The target is a bacterial transposase: MLIEDYFQQVQMLLASSAIVKIFNLDCDRRGMYEGFIRGKIDFPDNSFLYFREFVYTEISIDRKMYSYQYMNSQKDLIFRYDNTEHHRKLNLPTFPHHKHDGSEDNVIKSDAPFLAEVLNEVKKILG

The starting antibody Fv, with heavy (HC) and light (LC) chains each numbered sequentially: VH: QVQLQQSGPRLVRPSQTLSLTCAISGDSISSSEHHWSWIRQSPSRGLEWLGRTEVYYFGYNDYAVSVKSRITVNPDTSRNQFTLQLNSVTPEDTALYYCARGKLIGFQSYFDYWGQGTLVTVSS VL: QSALTQPASVSGSPGQSITISCTGTSSVNIGDNFISWYQQHPDKAPKVLLYDDNKRPSGVSSRFSGSKSGNTASLTISGLQAEDQADYHCSSYDGFGITVFGGGTKLTVL

Here is the predicted structure of the unmutated complex.
Amino acid sequence: MLIEDYFQQVQMLLASSAIVKIFNLDCDRRGMYEGFIRGKIDFPDNSFLYFREFVYTEISIDRKMYSYQYMNSQKDLIFRYDNTEHHRKLNLPTFPHHKHDGSEDNVIKSDAPFLAEVLNEVKKILG
Amino acid sequence: QVQLQQSGPRLVRPSQTLSLTCAISGDSISSSEHHWSWIRQSPSRGLEWLGRTEVYYFGYNDYAVSVKSRITVNPDTSRNQFTLQLNSVTPEDTALYYCARGKLIGFQSYFDYWGQGTLVTVSS
Amino acid sequence: QSALTQPASVSGSPGQSITISCTGTSSVNIGDNFISWYQQHPDKAPKVLLYDDNKRPSGVSSRFSGSKSGNTASLTISGLQAEDQADYHCSSYDGFGITVFGGGTKLTVL
């Protein structure tokens, strides 16, 4: 799909999500099928999610680099999903994909969720 | 031991392009753990991050909004160096320019090795 | 104009503790974000002291510590030494993850 179509899908996902209070996006087209999208999403309980994706969209939605960081109203890290290669020594079966669960130092395997799945995880946490 | 060595002209005329080079020794520009940035410092604005390149993750570049329309950061993997090009300079671009190695943890970058700095004056 | 606010100067005597503040502006809520701190001696490049609010890289003295409360972060230097006389910069990121710096604080050791 065109990169602008992908940006539109992300915008529509956030605009239609009942748990999203406010969001701000920066969408940067790098080519017909290549771009960078990032933003901050605020939730009703004052928790928030930072996210960024560097993505190719020609054949599939291929996130070359991504991060989704969810923090509570007390500013504690609840989780982060990312694919940076900082944790090679852990030999995770999902490397380079990993999850920081509850703290920076607790690094576990990741299913490499997309934003919609991350929002569903946040929805479960909100109750 | 990681070292960053800067080179380039120290005087640039208004409307021209500022061009600086940062040569890396003791590490690879293609490292998967690091990105490579330009940061400038002036008395009026303090430290200001300008942009970065990250060769390992297919060369995605990121730039500060204030300079995004005028800046390019180019890696040169064969020479293990990277360059800053800042187009259409004005006297407001007069500053001490640093290159720096950075590490991104989550959404925070911190910079553990810096070049020696190059004072660039933009003047007629 | 800096995205983060720092006092222009602070001073202290050898052996004392001092604190340097860093406060978010309307464009940057540092309560939501992590902070790093840099020390810069005259005519030298900055050197990272702290990242992730309070973590010290290898080789940084335990005399340097960090804390954050609300929209204000603090660097504390205990057991102040003459060599601590320098400029200190805080750094964080904006709502899009773009790196920003404070205006810097000049520390004078009397």

All structures and binding outcomes here are computational predictions, and none has been measured.

## Mutant 1: HC Ser32 to Tyr

HC Ser32, in CDR-H1, has no consistent target contact. With tyrosine there, computed binding goes down, and the starting design remains the incumbent, the best so far and the basis for the next mutant. The new ring rests against target His86, and HC Tyr56 gains a hydrogen bond to the backbone of target Glu85. These additions do not explain the decline, but they show that more contacts need not mean a better design.

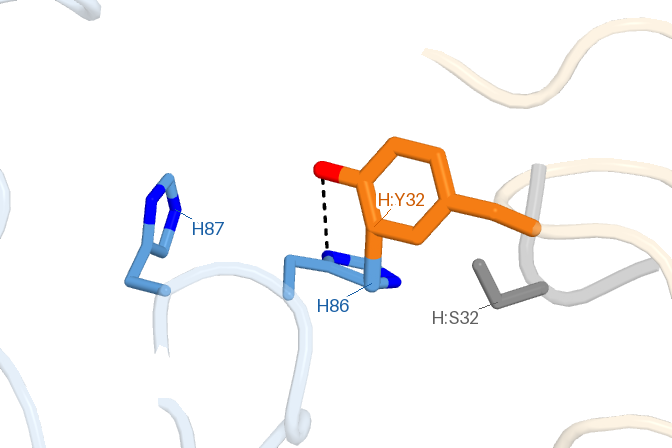
HC Ser32 to Tyr near target His86 and His87, with the old side chain gray, the new one orange and target residues blue. These views use one predicted model apiece and draw its polar contacts as dashes; only those that persist from model to model count as bonds in the text.

## Mutant 2: HC Phe107 to Leu, LC Asp32 to Lys

HC Phe107, in CDR-H3, lies against target Tyr50, Phe51, Arg52, Ser67 and Gln69. LC Asp32, in CDR-L1, touches target Phe48 and forms a salt bridge with Lys40. Together the substitutions are predicted to weaken binding greatly and are dropped. No reliable binding arrangement emerges. Losing the aromatic ring or placing a positive charge beside target Lys40 could each be responsible.

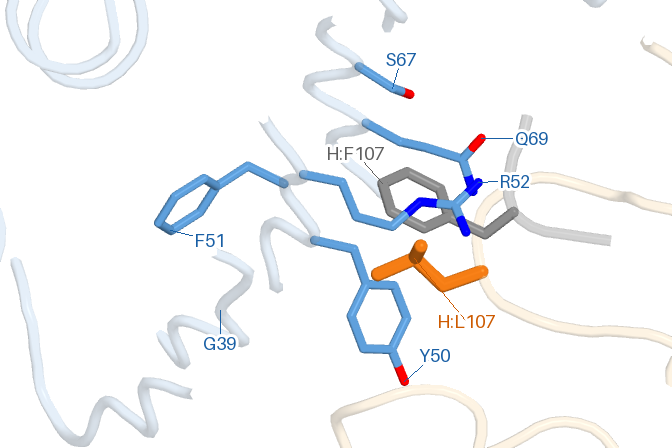
HC Phe107 to Leu among target Gly39, Tyr50, Phe51, Arg52, Ser67 and Gln69.

## Mutant 3: HC Ser32 to Lys

Lysine now replaces HC Ser32, which still lacks a regular partner. This mutant underperforms badly in silico, and its placement on the target is uncertain. Serine stays. Since tyrosine also fares worse, the position may favor a small side chain.

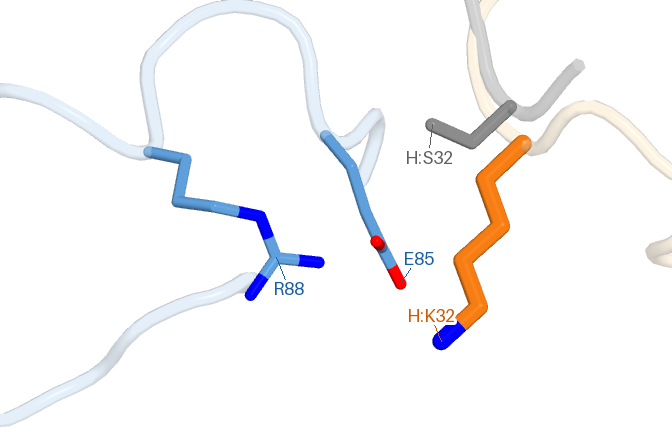
HC Ser32 to Lys near target Glu85 and Arg88.

## Mutant 4: HC Leu104 to Gln

HC Leu104, in CDR-H3, only grazes target Arg52. Glutamine is expected to reduce affinity, so leucine is retained. The marginal contact is unchanged and offers no explanation, though leucine may help support the loop's shape.

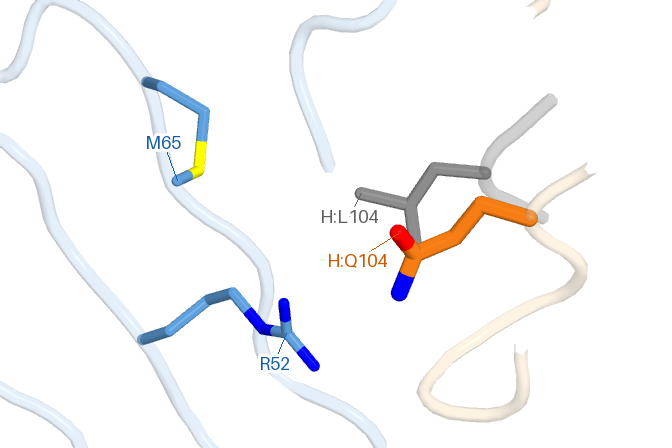
HC Leu104 to Gln near target Arg52 and Met65.

## Mutant 5: HC Glu33 to Asp

HC Glu33, in CDR-H1, leans on target His86. Shortening it to aspartate leaves computed binding about level, and the incumbent stands. Aspartate hydrogen-bonds to the same histidine, apparently an even trade that preserves the negative charge.

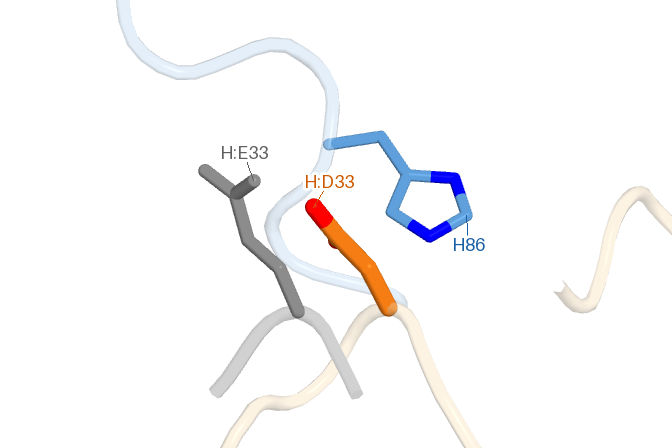
HC Glu33 to Asp beside target His86.

## Mutant 6: HC Ser31 to Asn

HC Ser31, also in CDR-H1, makes no lasting contact with the target. With asparagine, the modelled interaction gets much stronger, and this mutant becomes the incumbent.

Asparagine has no regular target partner either. Instead, HC Tyr56 in CDR-H2 now settles against target Met65 and Thr84 and hydrogen-bonds to the Glu85 backbone. The benefit is probably indirect, through loop shape or the antibody's seating. That hydrogen bond also appears in mutant 1, so it is unlikely to be the whole explanation.

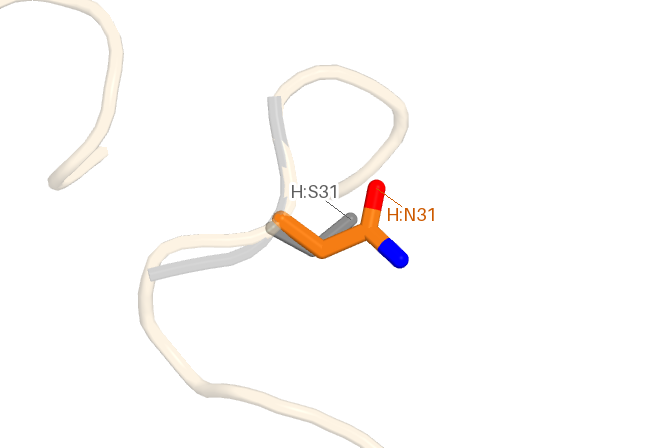
HC Ser31 to Asn, with no target residue close enough to draw.

## Mutant 7: HC Tyr57 to Gly, HC Ile105 to Val

In the incumbent, HC Tyr57 of CDR-H2 contacts target Phe36, Arg52, Glu53, Phe54 and Met65 and hydrogen-bonds to the Glu53 backbone. HC Ile105, in CDR-H3, touches target Glu104. Computed binding falls sharply when both are shortened, and neither substitution is kept.

Glycine only skims target Phe54, and valine hardly reaches Glu104. HC Tyr56 loses its recent gains, though it now touches target Glu85 and HC Tyr60 meets target Phe54. Lost packing is a likely cause, but this pair cannot show each substitution's share.

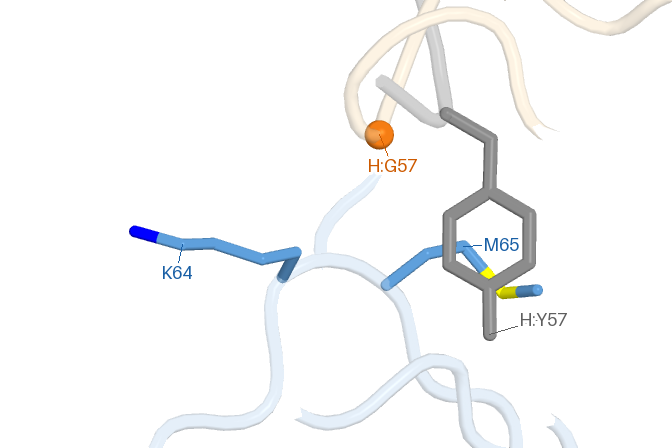
HC Tyr57 to Gly near target Lys64 and Met65.

## Mutant 8: LC Phe96 to Thr

LC Phe96, in CDR-L3, lies along target Arg38, Gly39 and Lys40, and its backbone hydrogen-bonds to that arginine. Threonine is expected to reduce affinity severely, so phenylalanine stays. The mutant cannot be placed on the target with confidence. A glycine leaves a strand's surface open, and a broad ring probably covers it better than a small polar side chain.

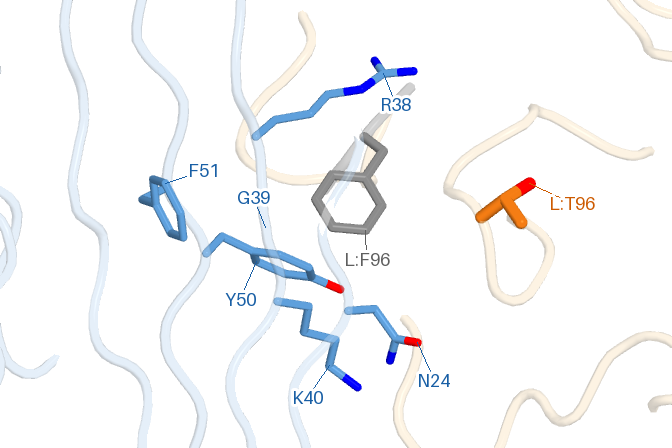
LC Phe96 to Thr, overlaid on the incumbent's pose, near target Asn24, Arg38, Gly39, Lys40, Tyr50 and Phe51.

## Mutant 9: HC Phe58 to Tyr, LC Phe34 to Trp

HC Phe58, in CDR-H2, sits against target Phe36, Phe54, Lys64 and Met65, while LC Phe34, in CDR-L1, touches target Lys75. The double mutant outperforms the incumbent in silico, and both substitutions are carried forward.

HC Tyr58 keeps the same partners. LC Trp34 retains target Lys75 and adds Tyr50 and Met71, and the LC Asp94 backbone gains a hydrogen bond to target Tyr50. Tryptophan's larger ring plausibly helps by covering more surface, but neither substitution is tested alone.

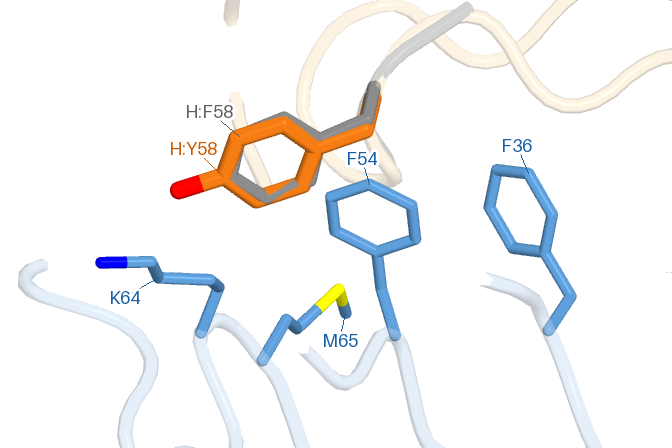
HC Phe58 to Tyr among target Phe36, Phe54, Lys64 and Met65.

## Mutant 10: HC Gly106 to Gln

HC Gly106, in CDR-H3, lightly brushes target Gln69 and Arg80. Glutamine makes the modelled interaction much weaker and is rejected. It rests on target Arg80 and hydrogen-bonds to Glu104, and other contacts form elsewhere, but HC Tyr57 loses target Phe36 and Glu53, including the backbone hydrogen bond. A side chain here may push the interface out of register.

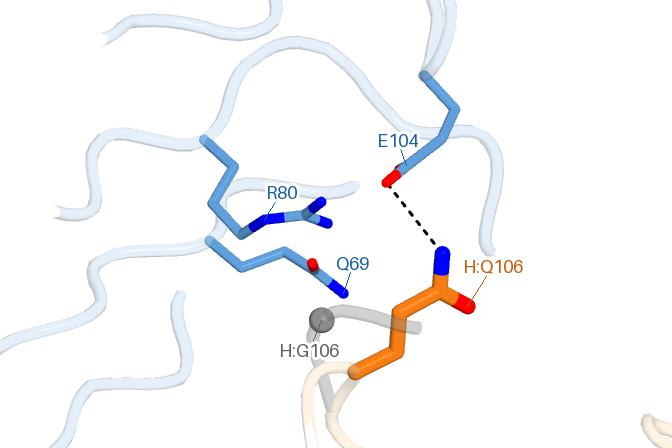
HC Gly106 to Gln near target Gln69, Arg80 and Glu104.

## Mutant 11: HC Tyr57 to Ile

This substitution changes only HC Tyr57, which spans target Phe36, Arg52, Glu53, Phe54 and Met65. Computed binding goes down steeply, leaving the incumbent in place. Isoleucine keeps just Met65, and the antibody shifts. The LC gains contacts with target Tyr50, while HC Tyr56 loses target Met65 and its bond to Glu85. Hydrophobicity alone seems insufficient without tyrosine's reach and hydrogen bonding.

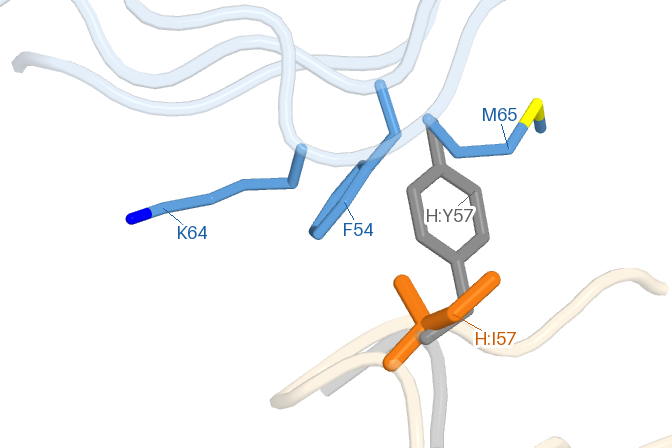
HC Tyr57 to Ile near target Phe54, Lys64 and Met65.

## Mutant 12: HC Glu54 to Tyr, HC Gly106 to Glu

HC Glu54, in CDR-H2, forms a salt bridge with target Arg52, and HC Gly106 sits just within reach of target Gln69 and Arg80. The pair is predicted to weaken binding substantially and is discarded.

The new tyrosine scarcely meets target Arg52, and the salt bridge is gone. HC Glu106 hydrogen-bonds to target Arg52 and Ser67 and touches Arg80, but approaches the negatively charged Asp82. Either electrostatic change could hurt. As in mutant 10, HC Tyr57 loses target Phe36 and its bond to Glu53, again suggesting that HC position 106 has little room.

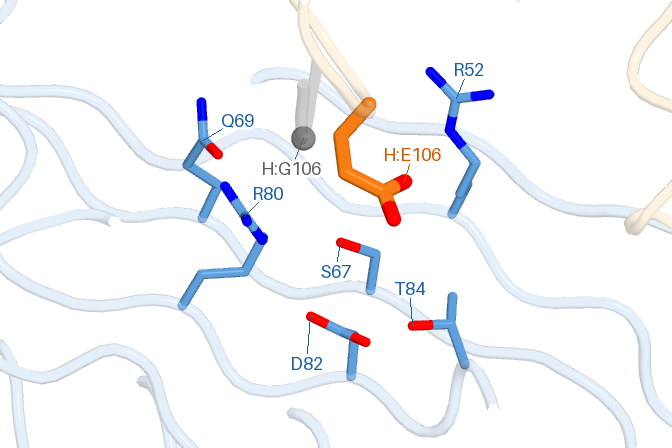
HC Gly106 to Glu among target Arg52, Ser67, Gln69, Arg80, Asp82 and Thr84.

## Mutant 13: HC Tyr58 to Phe, HC Tyr60 to Gln

HC Tyr58 contacts target Phe36, Phe54, Lys64 and Met65, and its CDR-H2 neighbor Tyr60 covers target Asp28, Phe36 and Arg38. In silico, the mutant underperforms by a wide margin, so both tyrosines remain.

HC Phe58 loses target Phe36 but gains a backbone hydrogen bond to Arg30. HC Gln60 keeps only target Phe36, and HC Tyr57 lets go of target Phe36 and Glu53. These neighboring rings may support one another, although the two substitutions' effects cannot be separated.

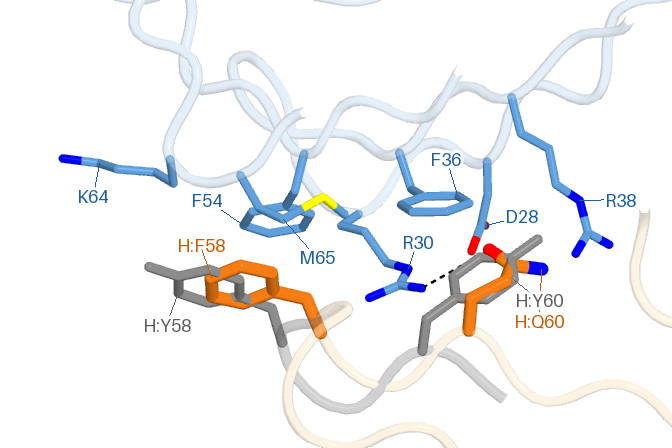
HC Tyr58 to Phe and HC Tyr60 to Gln with target Asp28, Arg30, Phe36, Arg38, Phe54, Lys64 and Met65.

## Mutant 14: HC Tyr57 to Asp

Aspartate replaces HC Tyr57, whose partners include target Phe36, Phe54, Met65 and the Glu53 backbone. A large drop in affinity is expected, and the incumbent holds. Aspartate finds no stable contact, and HC Tyr56 loses target Met65 and Thr84. Gains elsewhere, including a salt bridge from HC Lys68 to target Asp28, do not compensate. A short, charged side chain probably suits this largely hydrophobic patch poorly.

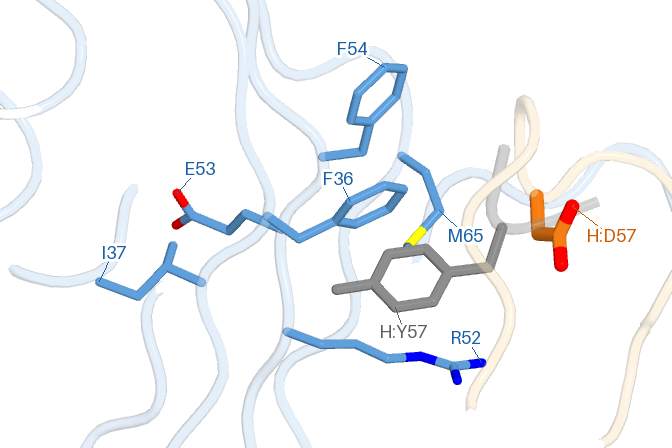
HC Tyr57 to Asp near target Phe36, Ile37, Arg52, Glu53, Phe54 and Met65.

## Mutant 15: HC Tyr57 to Ile, HC Ile105 to Asn

HC Tyr57 occupies the patch around target Phe36 and Phe54, while HC Ile105 rests on target Glu104. With both replaced, the modelled interaction gets far weaker, and the incumbent is unchanged. HC Ile57 touches target Phe54 and Met65, HC Asn105 only grazes target Arg80 and Glu104, and the antibody shifts again. HC Ile57 alone is already very costly in mutant 11, so asparagine's effect remains unclear.

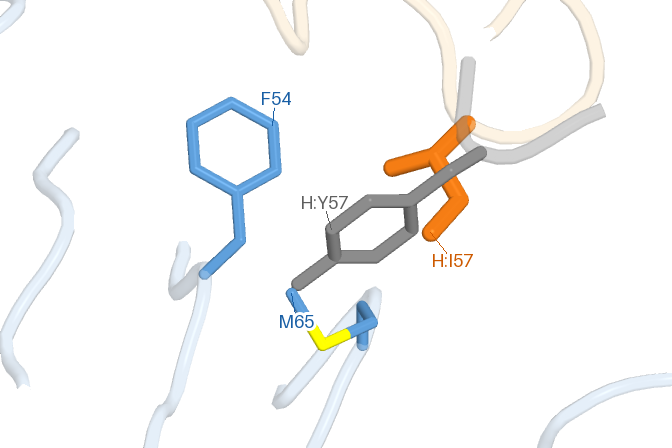
HC Tyr57 to Ile near target Phe54 and Met65.

## What the predictions favor

The best design is mutant 9, which far outperforms the start in silico and carries HC Ser31 to Asn, HC Phe58 to Tyr and LC Phe34 to Trp: VH: QVQLQQSGPRLVRPSQTLSLTCAISGDSISNSEHHWSWIRQSPSRGLEWLGRTEVYYYGYNDYAVSVKSRITVNPDTSRNQFTLQLNSVTPEDTALYYCARGKLIGFQSYFDYWGQGTLVTVSS VL: QSALTQPASVSGSPGQSITISCTGTSSVNIGDNWISWYQQHPDKAPKVLLYDDNKRPSGVSSRFSGSKSGNTASLTISGLQAEDQADYHCSSYDGFGITVFGGGTKLTVL

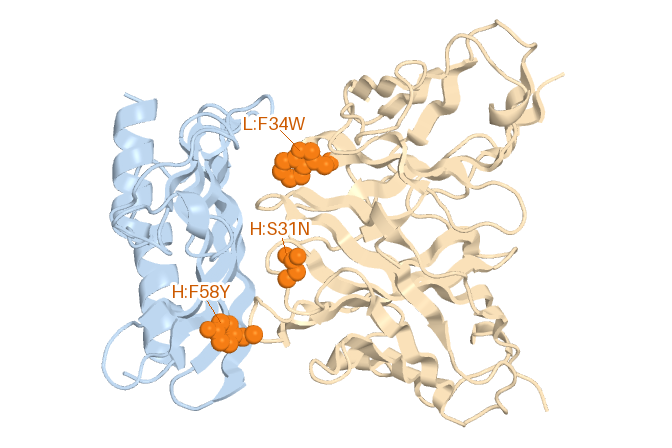
The final complex, with the target pale blue, the antibody pale orange and side chains that differ from the start as orange spheres.

The predictions favor aromatic side chains spread across the target's strands. HC Tyr56, Tyr57, Tyr58 and Tyr60 cover the region around target Phe36, Phe54 and Met65. HC Phe107 lies over target Tyr50 to Arg52, LC Phe96 over target Arg38 and Gly39, and LC Trp34 against target Tyr50, Met71 and Lys75. Among these, single substitutions make the clearest case for HC Tyr57 and LC Phe96.

Acidic residues complement the rings: HC Glu54, HC Asp62 and LC Asp53 pair with target Arg52, Arg38 and Lys75, respectively, though none is tested alone. The models also prefer HC Asn31 and Leu104 despite little direct contact, a small HC Ser32, which finally hydrogen-bonds to target His86, and glycine at HC position 106.

The predictions argue against shrinking the key rings, enlarging HC Ser32 or Gly106 and, more tentatively, bringing like charges together. Above all, they disfavor new contacts that come at the expense of HC Tyr57's fit.